Designing a minibinder against a HigB family toxin

The target is a HigB family toxin from Pseudomonadota, the toxic partner in a type II toxin-antitoxin system.

Target sequence: MRLIGLGVLHEFCLKHAECKSWIECWISDVKASTWSSLNDLKLRYPSASILPDNIVIFNVKGNGYRLVVQVAIRAQTIAVTWAGTHAEYSRRKF

Starting binder, 85 residues: GESEEEISKYLAIIQEELLRKFVKVLDENAGEGLSDEEIVEKVVEEMEPKYDKFKKKGYNISPKEFREIVRKLTREMIKELEENS

Backbone model:
Amino acid sequence: MRLIGLGVLHEFCLKHAECKSWIECWISDVKASTWSSLNDLKLRYPSASILPDNIVIFNVKGNGYRLVVQVAIRAQTIAVTWAGTHAEYSRRKF
Amino acid sequence: GESEEEISKYLAIIQEELLRKFVKVLDENAGEGLSDEEIVEKVVEEMEPKYDKFKKKGYNISPKEFREIVRKLTREMIKELEENS
């Protein structure tokens, strides 16, 4: 899968250095993956939440942080749209 | 003039919606052999209905200026994909 929006992840890791290792592993895993469906993604990341319009929410470092992406299966592309703490996520609207 | 802080907030709001629309356009047109500029114009079309949302937040921007910002940012996203491929 191709990734776009890496600047969002860069800013997130500057604010939350404790997440850097998890984010680096996630980037590597996504780039090495060729998921054919959101179900394949969910099998790899069982705690991820699948929302309408191919929006996916990952749990980062257990329950402390959230990573929001838009997934394009046909284009094999994932856009990182937002990352932040659990508290910040709870206050935002989608 | 707008301050640098106001411009940064405006760009951040546009960037999230734009990333979603960019990826949608890529997915809907996968395998059709569209040029970069054809992709850019389709993203502009997807973003047009969102102009009122950004105007309501008090940003003083014309529809023409909005379209040019969307084009510029979309071209930057295409470069990001090419460089990180």

The site centres on target strands carrying R2, I4, Q70, A72, T77, A79 and T81, bordered by helical residues such as L6, K31, R74 and A75. Along the binder's first helix, E16 forms a salt bridge with target R92, L19, F22 and V23 lie against the strands, and D27 hydrogen bonds to the backbone of target I73, R74 and A75. From the third helix, M77, E80 and L81 meet target I4, and E80 hydrogen bonds to the backbone of target G5 and L6.

All structures and binding effects here are model predictions, so experiments could disagree. Each step mutates the best binder so far, called the parent.

Step 1, F22V/V23Y/E80M/N84K, is predicted to bind much more weakly than the starting design. No reliable complex emerges, so only the old contacts can suggest why. Valine offers target I4 less surface than F22 does, tyrosine may crowd the space beside target A72 and A79, and methionine cannot reproduce the hydrogen bonds of E80.

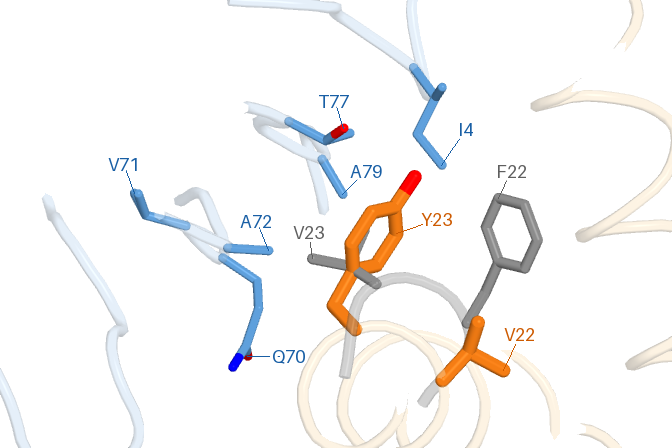
V23Y and F22V near target I4, Q70, A72 and A79, with old side chains in gray, new ones in orange and target residues in blue. These views use one predicted model apiece and draw its polar contacts as dashes; the description keeps to bonds found in a majority of the models.

With V23Y/D27Y/A30Q/E80L, step 2 also gives far weaker predicted binding and an uncertain placement. It removes both binder carboxylates that hydrogen bond to target backbone, D27 and E80, a plausible cause, though the bulky Y23 is present again too.

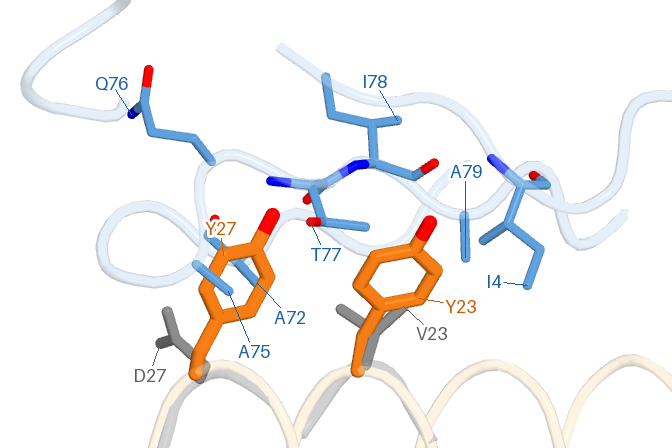
V23Y and D27Y, laid onto the parent's pose, near target I4, A72, A75 and T77.

Step 3 makes E16D/L19T/E80D/N84F, and predicted binding weakens. D16 keeps the salt bridge to target R92 but loses target T81, T19 only grazes the strand, and D80 seems too short to reach target G5 and L6. F84 gains contact with target R2, L3, L6 and K31, but the losses apparently outweigh it. The starting design remains the parent.

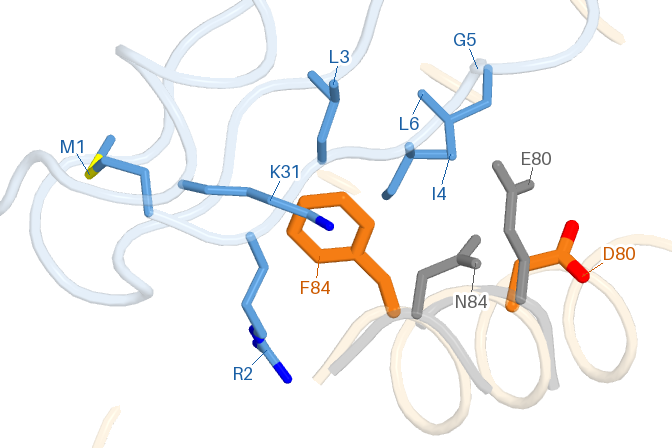
N84F and E80D near target R2, L3, I4, G5, L6 and K31.

In step 4, K24Q/L81W/N84F/S85Q is predicted to bind more tightly and becomes the parent. W81 keeps the leucine's contacts with target R2 and I4, adds a backbone hydrogen bond to R2, and both touches and hydrogen bonds to target T77. Where asparagine hardly met the target, F84 rests against its R2, L3, L6 and K31. The backbone of Q85 bonds to target K31, and Q24 brushes target Q70. Covering more of the target with aromatic rings is a likely benefit, though no mutation is isolated.

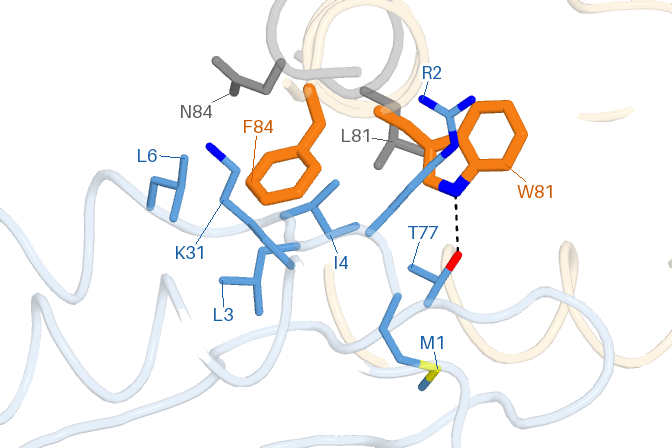
L81W and N84F near target R2, L3, I4, L6, K31 and T77.

L26V/V40I/Y59F/F84G, step 5, is expected to bind more weakly. Binder positions 40 and 59 stay clear of the target, and V26 gains contact with target A75. Glycine leaves only faint contact with the patch F84 covered, making the missing ring the likeliest cause.

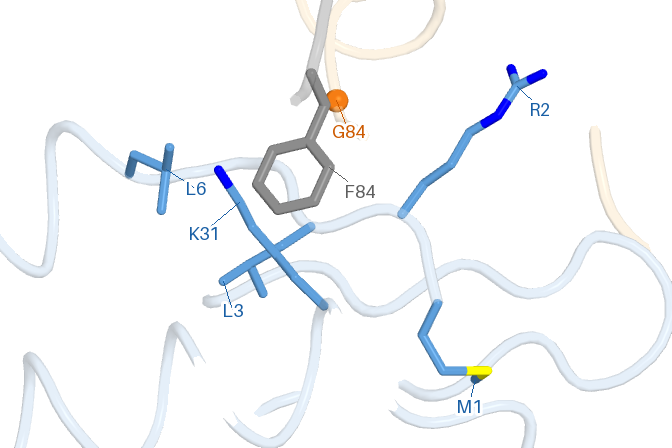
F84G near target R2, L3, L6 and K31.

Step 6 introduces E16W/W81E/F84Y and is predicted to bind far more weakly, with no dependable binding mode. W16 cannot form the salt bridge to target R92, and E81 would replace a large ring with a charge beside nonpolar target I4. Either could matter, as could the added hydroxyl at 84.

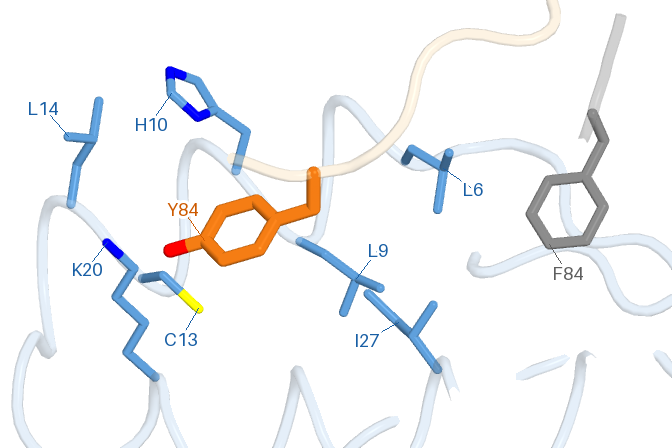
F84Y, laid onto the parent's pose, near target L6, L9, H10 and L14.

For step 7, A12K/V23A/E28W, the prediction is tighter binding, and this variant becomes the parent. K12 has no lasting target contact, and W28 only skims target R74, as the glutamate did. A23 keeps target Q70 but gives up I4, A72 and A79, while binder Q24 now rests on Q70. A smaller residue at 23 may let the helix settle better, but the contacts do not clearly explain the gain.

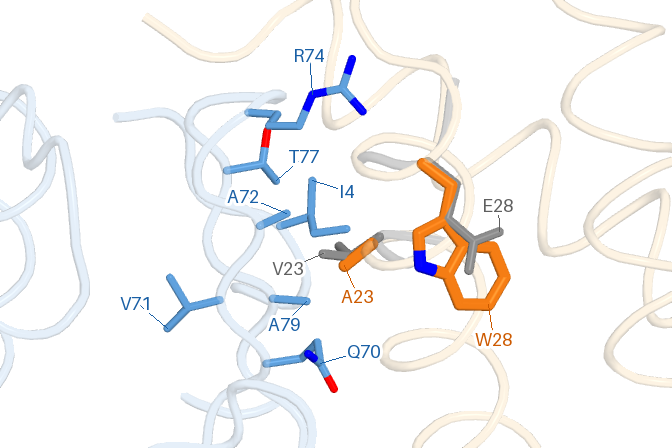
V23A and E28W near target I4, Q70, A72, R74 and A79.

Predicted binding is much weaker after step 8, E16R/L19K/L26F/F84R, and the binder has no trustworthy placement. In the parent's arrangement, R16 would face target R92, K19 would bring charge against target I4, and R84 would lie near target R2 and K31. Repulsion and the cost of burying charge probably combine.

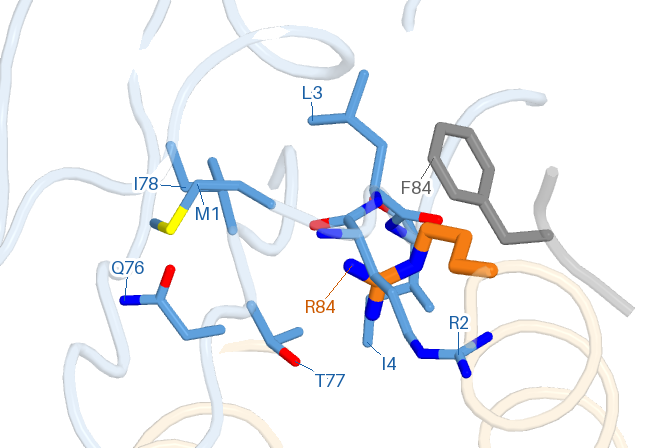
F84R, laid onto the parent's pose, near target R2, L3, I4 and T77.

Step 9, E6R/L26V/W28E, is predicted to bind about as tightly as the parent, which is retained. Binder R6 stays off the target, V26 meets target A75, and the backbone of E28 bonds to target R74, while Q24 loses target Q70. Unless these effects cancel, W28 is dispensable, and L26V is unlikely to explain step 5.

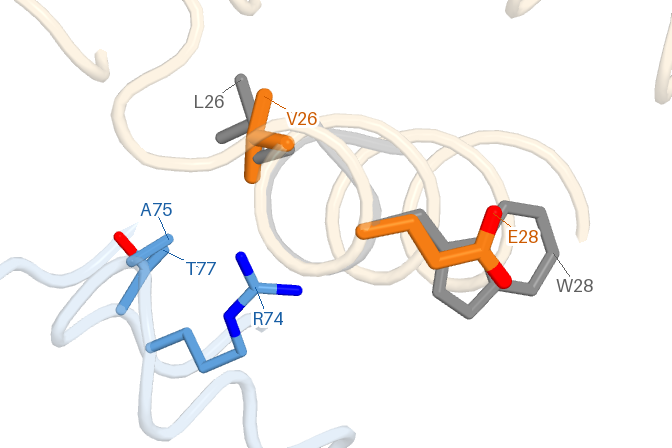
L26V and W28E near target R74, A75 and T77.

A30E/W81F/E83A/F84Q in step 10 yields weaker predicted binding. F81 still contacts target R2, I4 and T77, but the hydrogen bonds of W81 are gone. Q84 bonds to the backbone of target L3 yet loses L6 and K31. E30 adds contact with target A75, and position 83 stays out of the interface, so the changes at 81 and 84 look most responsible.

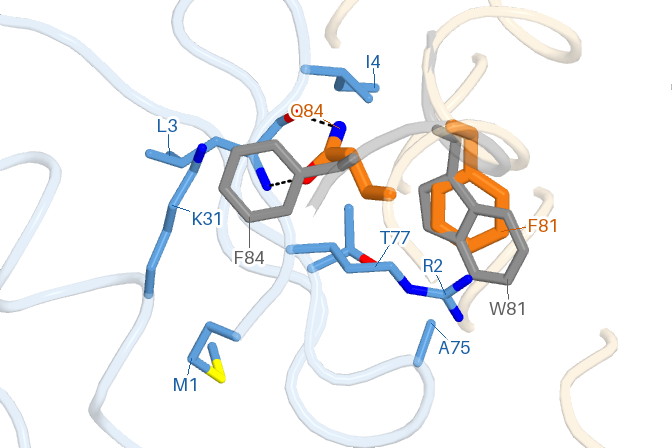
F84Q and W81F near target R2, L3, I4, K31 and T77.

Step 11, Q24R/L26F/A30S/F84L, is likewise modelled to bind more weakly. R24 reaches target D53, F26 meets target A75, and S30 adds a hydrogen bond to the backbone of target R74. L84, however, only brushes target L6 and K31. This suggests that being hydrophobic is not enough at 84, and that the ring's size and shape matter.

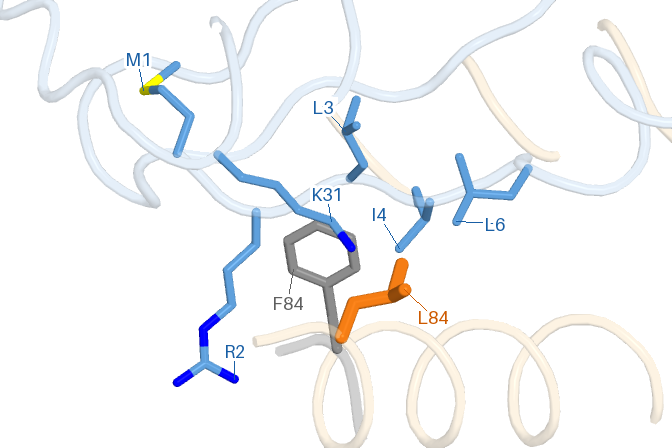
F84L near target R2, L3, L6 and K31.

In step 12, L19K/A23E/Q24M/E82R is predicted to bind far more weakly, and no convincing complex forms. K19 and E23 would put charges in the middle of the interface, where the parent's leucine meets target I4, G5 and T81 and its alanine meets target Q70. Stripping water from those charges is probably costly.

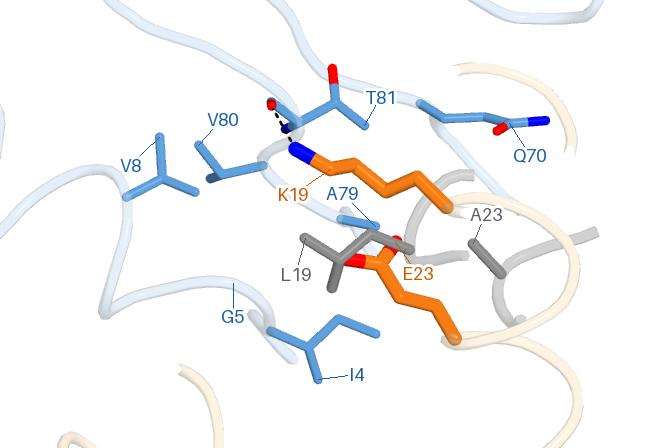
L19K and A23E near target I4, G5, Q70, A79 and T81.

Step 13 combines L19E/E80K/F84Y, again with much weaker predicted binding and an unresolved placement. Variants with either charge at 19 thus fare poorly, consistent with a need for nonpolar contact there. K80 also cannot accept hydrogen bonds from the backbone of target G5 and L6, so the cause may be shared.

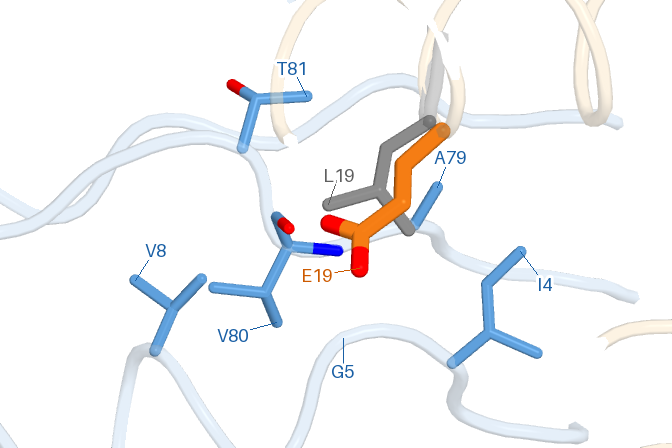
L19E near target I4, G5, A79 and T81.

K53R/K57Q/N60D, step 14, leaves predicted binding essentially unchanged, and the parent stays. These binder positions, in the second helix and the following loop, make no sustained target contact before or after, which fits their tolerance.

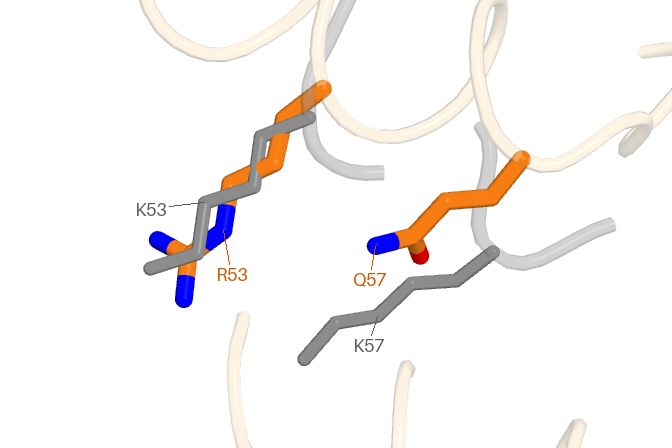
K53R and K57Q, with no target residue close enough to be drawn.

With K12Q/D27E/A30G/F84Y, step 15 is expected to bind more weakly. The longer E27 still bonds to the backbone of target I73 and R74 but misses A75, and G30 all but loses R74. Y84 keeps target R2 and K31 while losing L3 and L6, and Q12 stays off the target. Despite a few gains elsewhere, even these conservative swaps seem to spoil a close fit.

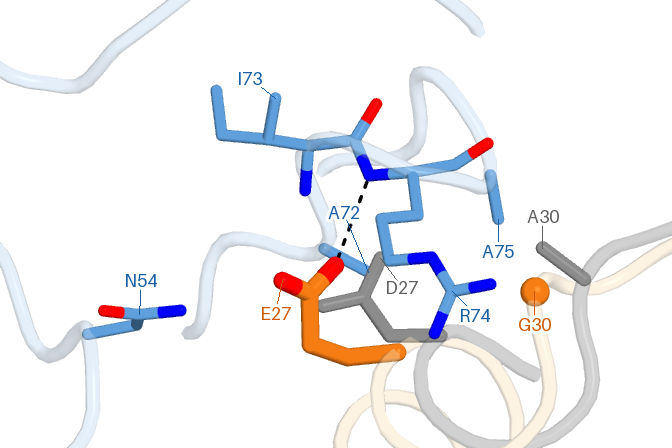
D27E and A30G near target A72, I73, R74 and A75.

Step 16, L19K/D27Q/A30F/Q85L, is predicted to bind much more weakly, leaving no credible arrangement to inspect. Q27 lacks the carboxylate that engages target I73 to A75, and F30 may crowd target R74. Lysine is also back at 19, which prevents blaming either one.

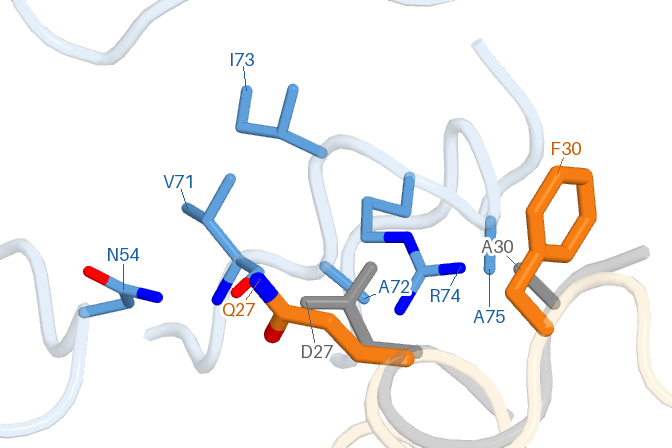
A30F and D27Q, laid onto the parent's pose, near target A72, I73, R74 and A75.

F22W/L26S/F84W/Q85D in step 17 weakens predicted binding, and the binder shifts on the target. W22 still meets target I4, but W84 moves to target L6, G7 and H10, with D85 grazing H10. Binder D36 gains a salt bridge to target R2, while E80 loses target I4 and its hydrogen bond to G5, and binder K12 approaches the like charge of target K15. The larger rings may not fit the original arrangement.

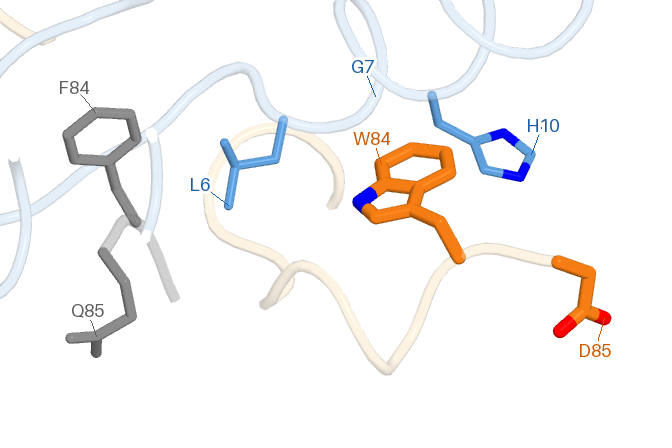
F84W and Q85D near target L6, G7 and H10, with the old binder laid onto the new pose.

The best design overall comes from step 7. It carries A12K/V23A/K24Q/E28W/L81W/N84F/S85Q, has a confidently modelled interface, and is predicted to bind much more tightly than the starting design.

Final binder: GESEEEISKYLKIIQEELLRKFAQVLDWNAGEGLSDEEIVEKVVEEMEPKYDKFKKKGYNISPKEFREIVRKLTREMIKEWEEFQ

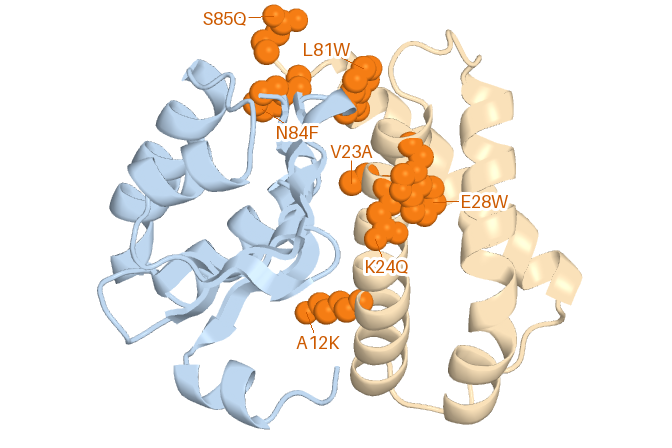
The whole final complex, with the target in pale blue, the binder in pale orange and side chains that differ from the start as orange spheres.

For this target, the predictions favor a nonpolar centre flanked by precisely placed acids, though every step changes several residues and each preference is an inference. Binder L19 and F22 cover target I4, and a small residue at 23 sits with R20 and Q24 against target Q70. Aspartate at 27 and glutamate at 80 have the lengths that suit the target backbone at I73 to A75 and at G5 and L6. E16 pairs with target R92, and A30 lies against target R74. At the binder's C-terminal end, the predictions favor tryptophan at 81, which supplies both surface and a hydrogen bond to target T77, and phenylalanine at 84, against target R2, L3, L6 and K31.

They disfavor charge at 19, bulk or charge at 23, loss or resizing of the acids at 16, 27 and 80, and every replacement tried for F84, including tyrosine and tryptophan. Binder positions 6, 28, 53, 57 and 60 appear the most free to vary.